Our target is a DUF3883 domain-containing protein from Actinomycetes, possibly just one domain of it.

Here is the target sequence: MLLALRRTLQTQTETRLDQLQRLIDVHLTDPVLVARIRVHAAADPATRDEIDSELLSMRLVAAMLRDERWQVEDVHTEGRGYDLDARRHSQVRHIEVKGVLGSAASDGVRMTGNEVLIATQHRKNYWLYVVDQCADGTGRLFGAYEDPATLFATDMTGDAIFRVPGSSLKNAPGSNL

And here is the starting minibinder: SARDRLRLLAKVAINSMGFPKEGVEELVEWVEEVADEAEEEGDEDAEELVDEINDFFSQFLLAQQ

Computed backbone of the complex, before any changes:
Amino acid sequence: MLLALRRTLQTQTETRLDQLQRLIDVHLTDPVLVARIRVHAAADPATRDEIDSELLSMRLVAAMLRDERWQVEDVHTEGRGYDLDARRHSQVRHIEVKGVLGSAASDGVRMTGNEVLIATQHRKNYWLYVVDQCADGTGRLFGAYEDPATLFATDMTGDAIFRVPGSSLKNAPGSNL
Amino acid sequence: SARDRLRLLAKVAINSMGFPKEGVEELVEWVEEVADEAEEEGDEDAEELVDEINDFFSQFLLAQQ
């Protein structure tokens, strides 16, 4: 009974997704849809300061994890959809690192649609690490969040870019404040 | 919850990838109706059913990129 229901659900979901894909294909010449896709692809590029703060933050998080006896590999250039792969005994963390120049409690963090997809796929193995106060080159761990797609699913806002609100980061399990 | 994640995936499909809003919302409503029926019949695994759909949905969306 349950196996048959699951197979029916899976088949019908695949059918509905195929129908949605065909609708997208029909709308390829729709100028409103094309403009919306182009806005998403050209979403706000990171500033030099934001790039520097993410590199600083990655180094800080990697060092902290190694101090906690994690084996840490930098995979940010490997197209996996996260920055660090940390392993300790049987535990795995696929880590996205976000660096905030000022206060994460005030500013929150941004996640792209692709980052949200990867987060939902990896579930409890996906971690969001937030480092803030990066503007002076010191940075501090603001929080480390297991399964952020679940934890912040109802809190995330935005259209092409999703934002985890600073109040959510402050109040959630994993906050260092 | 798995249903909260389903709705988040729906937002990504509509807002980030340009899928038709009404079609995506129909998919979400249908999945939630199936899950509600499973709960009413005492199936304790309704969350897992939604998560199986979430896995297929996210994989489908990733394949479109």
């Amino acid at each position: 009974m349950l196996l048959a229901l699951r197979r029916t659900l899976q088949t019908q979901t695949e059918t509905r997704l195929d129908q949605l894909q065909r609708l997208i294909d029909v709308h390829l010449t729709d100028p409103v849809l094309v403009a919306r896709i182009r806005v998403h692809a050209a979403a706000d590029p990171a500033t030099r300061d934001e790039i520097d703060s993410e590199l600083l933050s990655m180094r800080l998080v990697a060092a902290m994890l190694r101090d906690e006896r994690w084996q840490v590999e930098d995979v940010h250039t490997e197209g996996r959809g996260y920055d660090l792969d940390a392993r300790r005994h049987s535990q795995v963390r696929h880590i996205e690192v976000k660096g905030v120049l000022g206060s994460a409690a005030s500013d929150g963090v941004r996640m792209t649609g692709n980052e949200v997809l990867i987060a939902t796929q990896h579930r409890k193995n996906y971690w969001l690490y937030v480092v803030d106060q990066c503007a002076d080159g010191t940075g501090r761990l603001f929080g480390a969040y297991e399964d952020p797609a679940t934890l912040f699913a109802t809190d995330m806002t935005g259209d092409a870019i999703f934002r985890v609100p600073g109040s959510s980061l402050k109040n959630a399990p994993g906050s260092n404040l | 919850s798995a249903r909260d994640r389903l709705r988040l995936l729906a937002k990504v499909a509509i807002n980030s990838m340009g899928f038709p809003k009404e079609g995506v919302e129909e998919l979400v409503e249908w999945v939630e109706e199936v899950a509600d029926e499973a709960e009413e019949e005492g199936d304790e695994d309704a969350e897992e059913l939604v998560d199986e759909i979430n896995d297929f949905f996210s994989q489908f969306l990733l394949a479109q990129q």

Every structure and effect we discuss is a computed prediction that no experiment has verified.

We begin with Leu27Phe, in the binder's second helix, which is predicted to bind better than the starting design. The leucine rests against the target's Arg16, while the phenylalanine also reaches Thr13 and Leu17. A broad, flat ring presumably covers more of this target helix. We keep it, and this design becomes the running best.

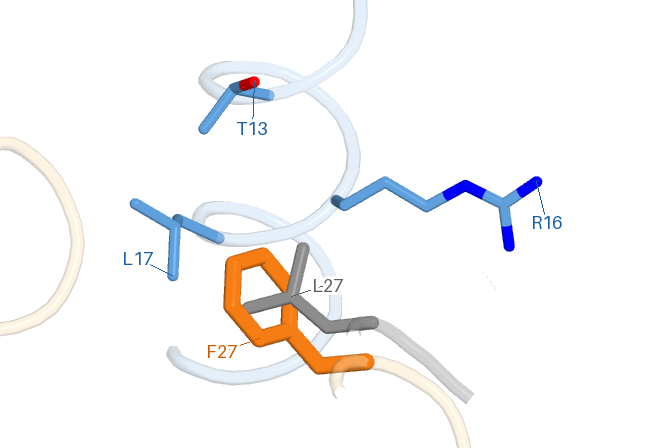
Leu27Phe beside the target's Thr13, Arg16 and Leu17, with the old side chain gray, the new one orange and target residues blue. Dashes in these pictures mark polar contacts in a single prediction; the text goes by what most predictions agree on, which may be fewer bonds.

Next comes Trp30Phe, and the predicted direction for binding is downward. Tryptophan, also in the second helix, spans the target's Leu9, Gln12, Thr13 and Arg16. Phenylalanine lets go of Leu9, which suggests that the larger double ring is needed to cover the whole patch. Trp30 stays.

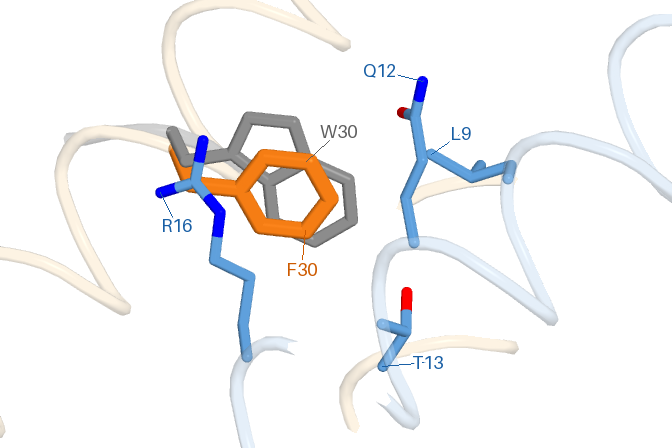
Trp30Phe with the target's Leu9, Gln12, Thr13 and Arg16.

Lys11Arg, in the first helix, is modelled as raising affinity. Both side chains lie against the target's Phe162, but arginine adds hydrogen bonds to the backbone of Met156 and Gly158. Its guanidinium group is well suited to gripping a loop's exposed carbonyls, and that probably outweighs the contacts lost by binder Val24 and Leu62. We carry Arg11 forward.

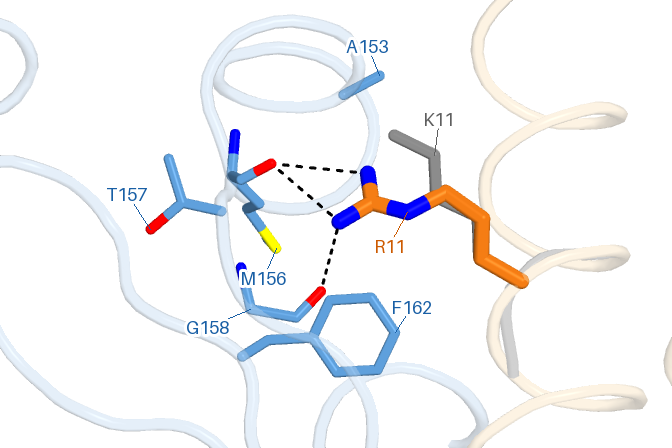
Lys11Arg with the target's Met156, Gly158 and Phe162.

If we make Phe57Met, the running best is expected to remain the better binder by far. The ring, in the third helix, sits against the target's Leu17, which methionine only grazes. Farther away, binder Gly18, Phe19 and Ile53 lose contacts while others form, so the rigid ring may also help seat the binder. We keep Phe57.

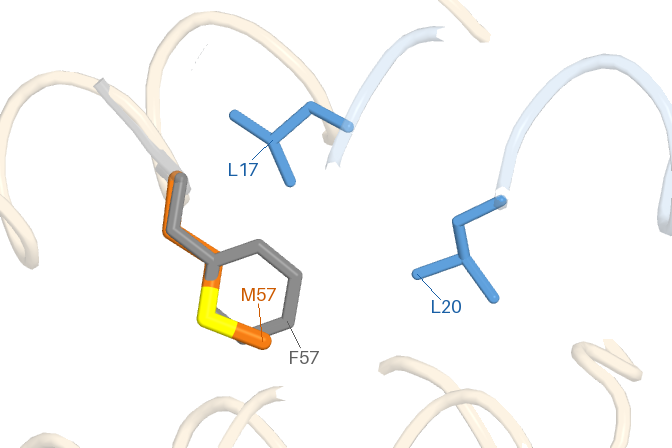
Phe57Met near the target's Leu17 and Leu20.

From what the model says, Val12Phe likely weakens binding a great deal. Valine, in the first helix, nestles against the target's Gly113, Val116 and Phe162. With phenylalanine there is no reliable placement of the binder, so we have no new contacts to read. The ring may simply be too large, and valine stays.

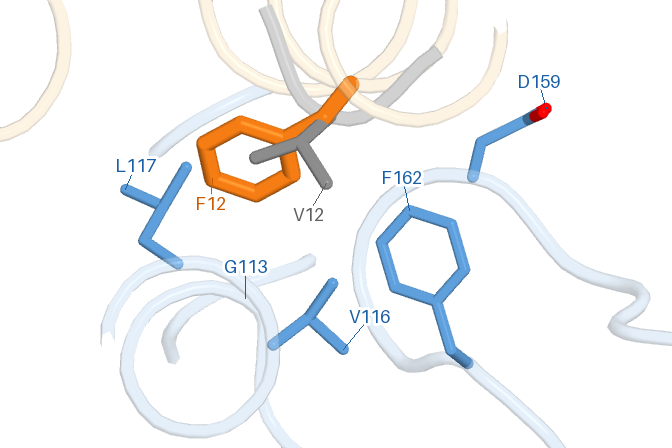
Val12Phe among the target's Gly113, Val116, Leu117 and Phe162.

The next step combines Asp4Asn, Leu49Lys and Phe60His, presumably making a far poorer binder than the running best. Asn4 still meets the target's Thr154, and Lys49 keeps Leu9 but loses Arg6, a fellow positive charge. His60 gains a hydrogen bond to the target's Gln21 but gives up Leu20 and Ile24. Lost hydrophobic cover is a plausible cost, though we cannot single out one mutation. None is kept.

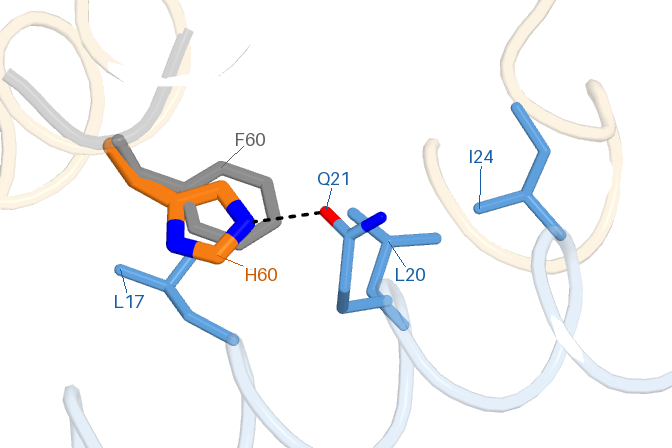
Phe60His with the target's Leu17, Leu20, Gln21 and Ile24.

Now take Arg5Tyr, Glu37Gly and Asp45Leu together: predicted binding goes sharply down. Tyr5 removes a like-charge pairing with the target's Arg123 and hydrogen-bonds to it and to the Thr120 backbone, but loses the bond to Thr150. Leu45 forfeits a salt bridge to the target's Arg6 and merely brushes Leu2. Position 37 has no lasting target contact either way, though glycine tends to loosen a helix. Any of these could contribute, and we drop all three.

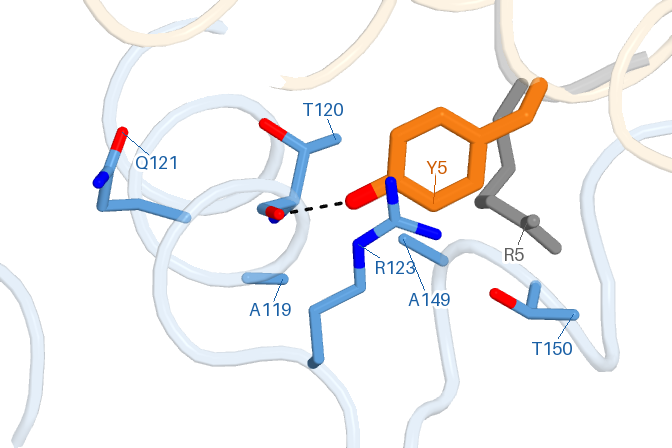
Arg5Tyr with the target's Thr120, Arg123 and Thr150.

Val12Leu is predicted to lower affinity greatly. Leucine keeps valine's target partners and even adds Leu117. However, binder Arg11, Ser16 and Gly18 lose their hydrogen bonds to Gly158, Ala160 and His27 respectively, although Ser16 finds Asp159 instead. As with phenylalanine, extra bulk seems the likely trouble, here nudging the neighbors out of place. We stay with valine.

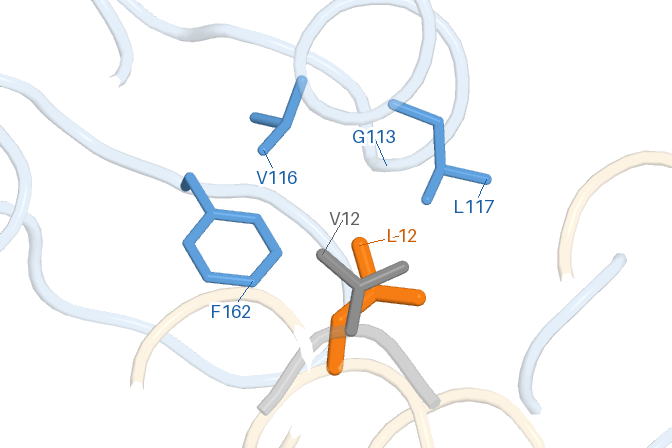
Val12Leu against the target's Gly113, Val116, Leu117 and Phe162.

If Arg11Asn, Phe27Trp and Leu62Phe go ahead, we expect the running best to outperform the result by a wide margin. Asn11 still touches the target's Phe162, but the shorter side chain loses the backbone bonds to Met156 and Gly158. Trp27 finds no new partners, and Phe62 holds the target's Leu117 while trading Gln121 for Ile118. The lost bonds are a natural suspect, though the effects are entangled. We discard the set.

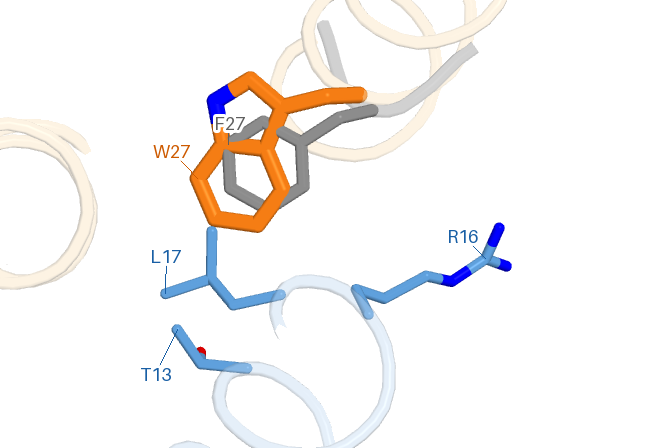
Phe27Trp beside the target's Thr13, Arg16 and Leu17.

For Val12Ile, Phe57Tyr and Leu61Tyr, the model points to much weaker binding. The original residues make nonpolar contacts: Val12 in its snug site, Phe57 with the target's Leu17, and Leu61 with Leu117. The variant has no dependable bound position. Crowding, or hydroxyl groups placed against leucines, might be responsible, but we have no contacts to check. The running best stands.

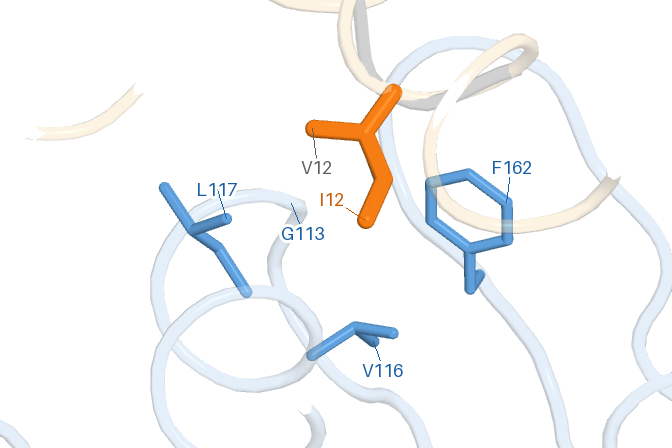
Val12Ile with the target's Gly113, Val116, Leu117 and Phe162.

Arg5Phe, on its own, presumably leaves us with a weaker binder than the running best. Arginine, in the first helix, hydrogen-bonds to the target's Thr150 despite sitting near the positive Arg123. Phenylalanine removes that repulsion and adds contacts with Thr120 and Ala149, but cannot make the bond. Binder Val12 and Leu49 each lose a contact too. Apparently the new packing does not repay these losses, so Arg5 remains.

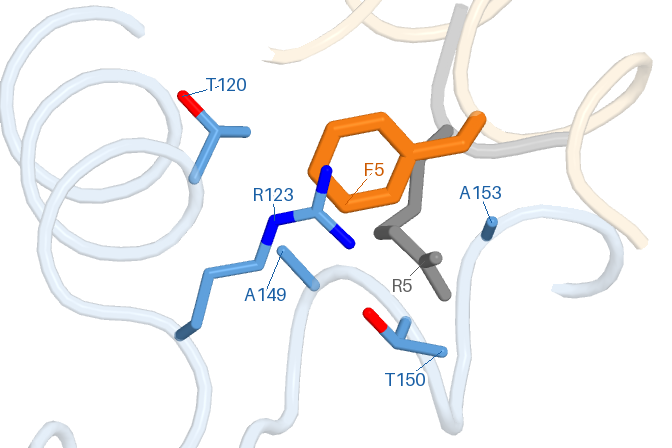
Arg5Phe with the target's Thr120, Arg123, Ala149 and Thr150.

With Phe19His, predicted binding falls steeply. Phe19, in the loop after the binder's first helix, leans on the target's Ile24 and Leu28. The histidine variant cannot be placed with confidence, and we can only infer that a polar ring suits this greasy patch poorly. We leave the mutation behind.

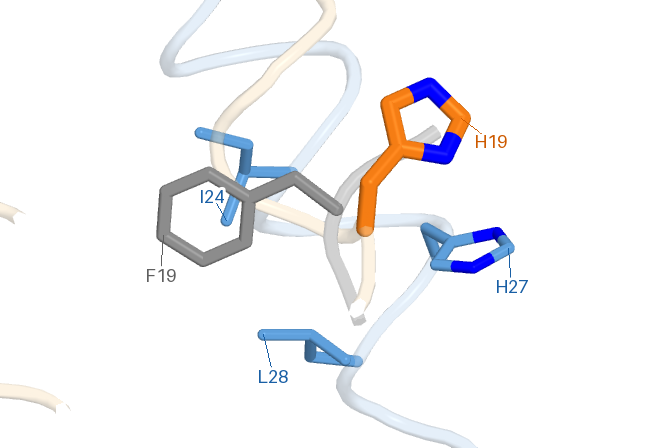
Phe19His, overlaid on the earlier design's pose, near the target's Ile24, His27 and Leu28.

Arg5Gln is also modelled as strongly affinity-lowering. Glutamine would relieve the charge clash with the target's Arg123, yet no trustworthy complex emerges. Taken with the tyrosine and phenylalanine variants, this suggests that arginine's reach and its bond to the target's Thr150 matter more than the repulsion. Arg5 stays.

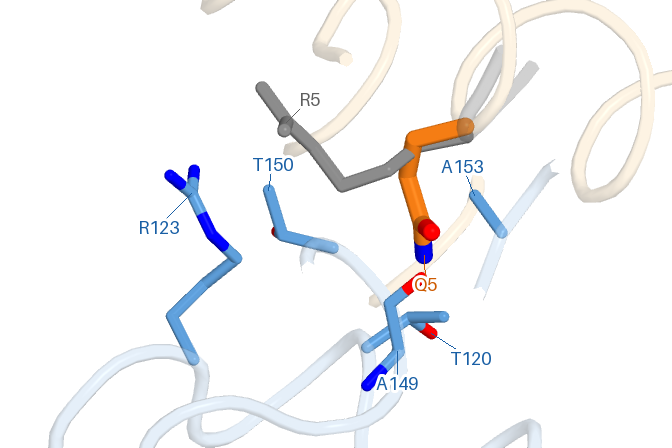
Arg5Gln, overlaid on the earlier design's pose, near the target's Thr120, Arg123 and Thr150.

If we make Ser58Ala, the running best is expected to keep the advantage in binding. Serine, in the third helix, hydrogen-bonds to the target's Gln121. Alanine has no hydroxyl and scarcely reaches Leu117, so it seems to surrender an interaction and get little in exchange. We do not keep it.

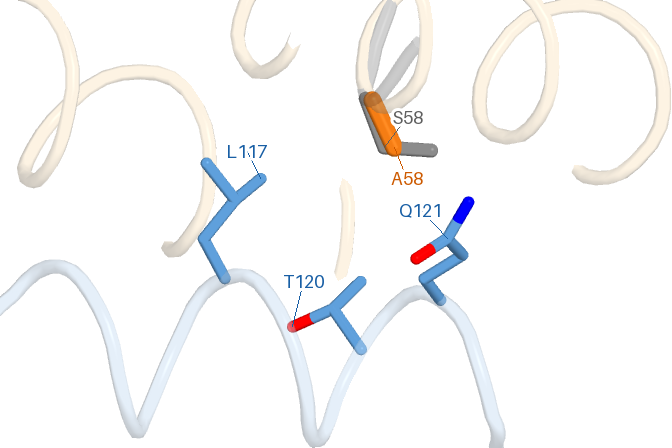
Ser58Ala near the target's Leu117, Thr120 and Gln121.

According to the model, the combination of Phe27Tyr, Leu49Val and Phe57Ala likely diminishes binding severely. Tyr27 holds the target's Arg16 and Leu17 but loses Thr13, and Val49 holds Leu9 but loses Arg6. Ala57 hardly meets Leu17, echoing the methionine variant. Thinner packing along this target helix is a reasonable explanation, though the blame cannot be divided. None of these is carried forward.

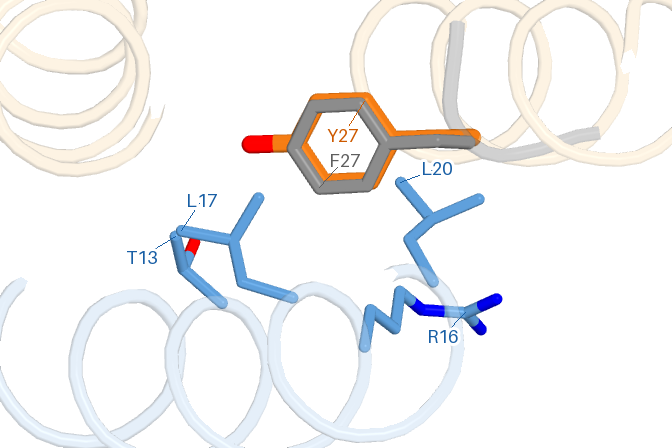
Phe27Tyr with the target's Thr13, Arg16, Leu17 and Leu20.

Together, Phe19Leu, Ser58Val and Gln64Asn presumably give a binder superior to the running best. Val58 trades serine's hydrogen bond for packing against the target's Leu117, Thr120 and Gln121, a surface that alanine leaves mostly uncovered. Leu19 stays hydrophobic, keeping the target's Ile24 but losing Leu28, and Asn64 preserves the hydrogen bond to Gln21. Elsewhere, binder Val24 regains Leu20 and Gly18 loses its bond to His27. The valine's packing is an appealing explanation, but no variant isolates it. We keep all three.

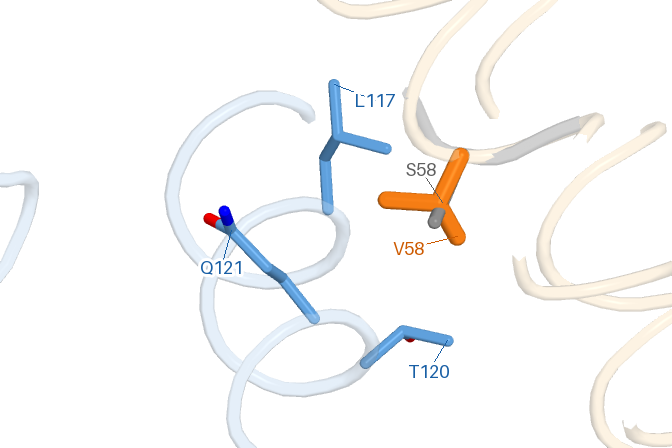
Ser58Val against the target's Leu117, Thr120 and Gln121.

That brings us to the overall best design, carrying Lys11Arg, Phe19Leu, Phe27Leu's reverse, Leu27Phe, along with Ser58Val and Gln64Asn. It is predicted to bind far better than the start, with a confidently modelled interface.

Here is its sequence: SARDRLRLLARVAINSMGLPKEGVEEFVEWVEEVADEAEEEGDEDAEELVDEINDFFVQFLLANQ

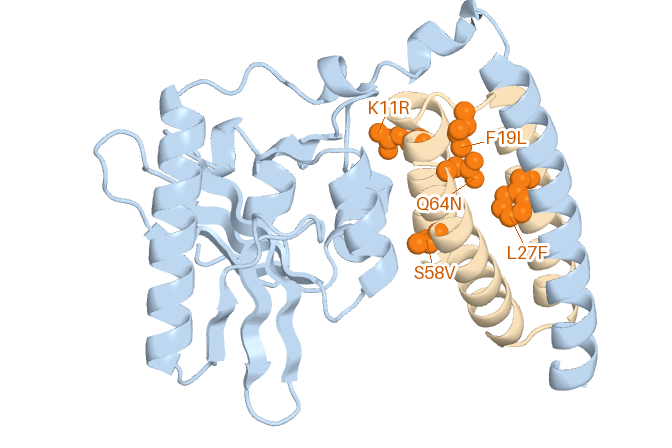
The whole final complex, with the target pale blue, the binder pale orange and the side chains that differ from the start as orange spheres.

So what does this target want? Along its helix from Leu9 to Ile24, the predictions favor broad hydrophobic cover from the binder: tryptophan at 30, phenylalanine at 27 and 57, and, on less direct evidence, phenylalanine at 60. Position 19 seems to need a nonpolar side chain against the target's Ile24. Around the target's Val116 and Leu117, they favor a compact valine at binder position 12, supported by leucines at 8, 61 and 62. Position 58 appears to need real contact with the target's Gln121, through serine's hydrogen bond or valine's packing.

For polar contacts, the predictions favor arginine at binder position 11, reaching the target's loop backbone, and at 5, reaching Thr150. The best design also sets Glu48 and Glu52 against the target's Arg6, and Asp51 and Asp55 against Arg123, though no step tests these directly.

The things to avoid, by these predictions, are extra bulk at 12, smaller side chains at 30 and 57, histidine at 19, alanine at 58, and replacing Arg5 merely because it sits near a like charge.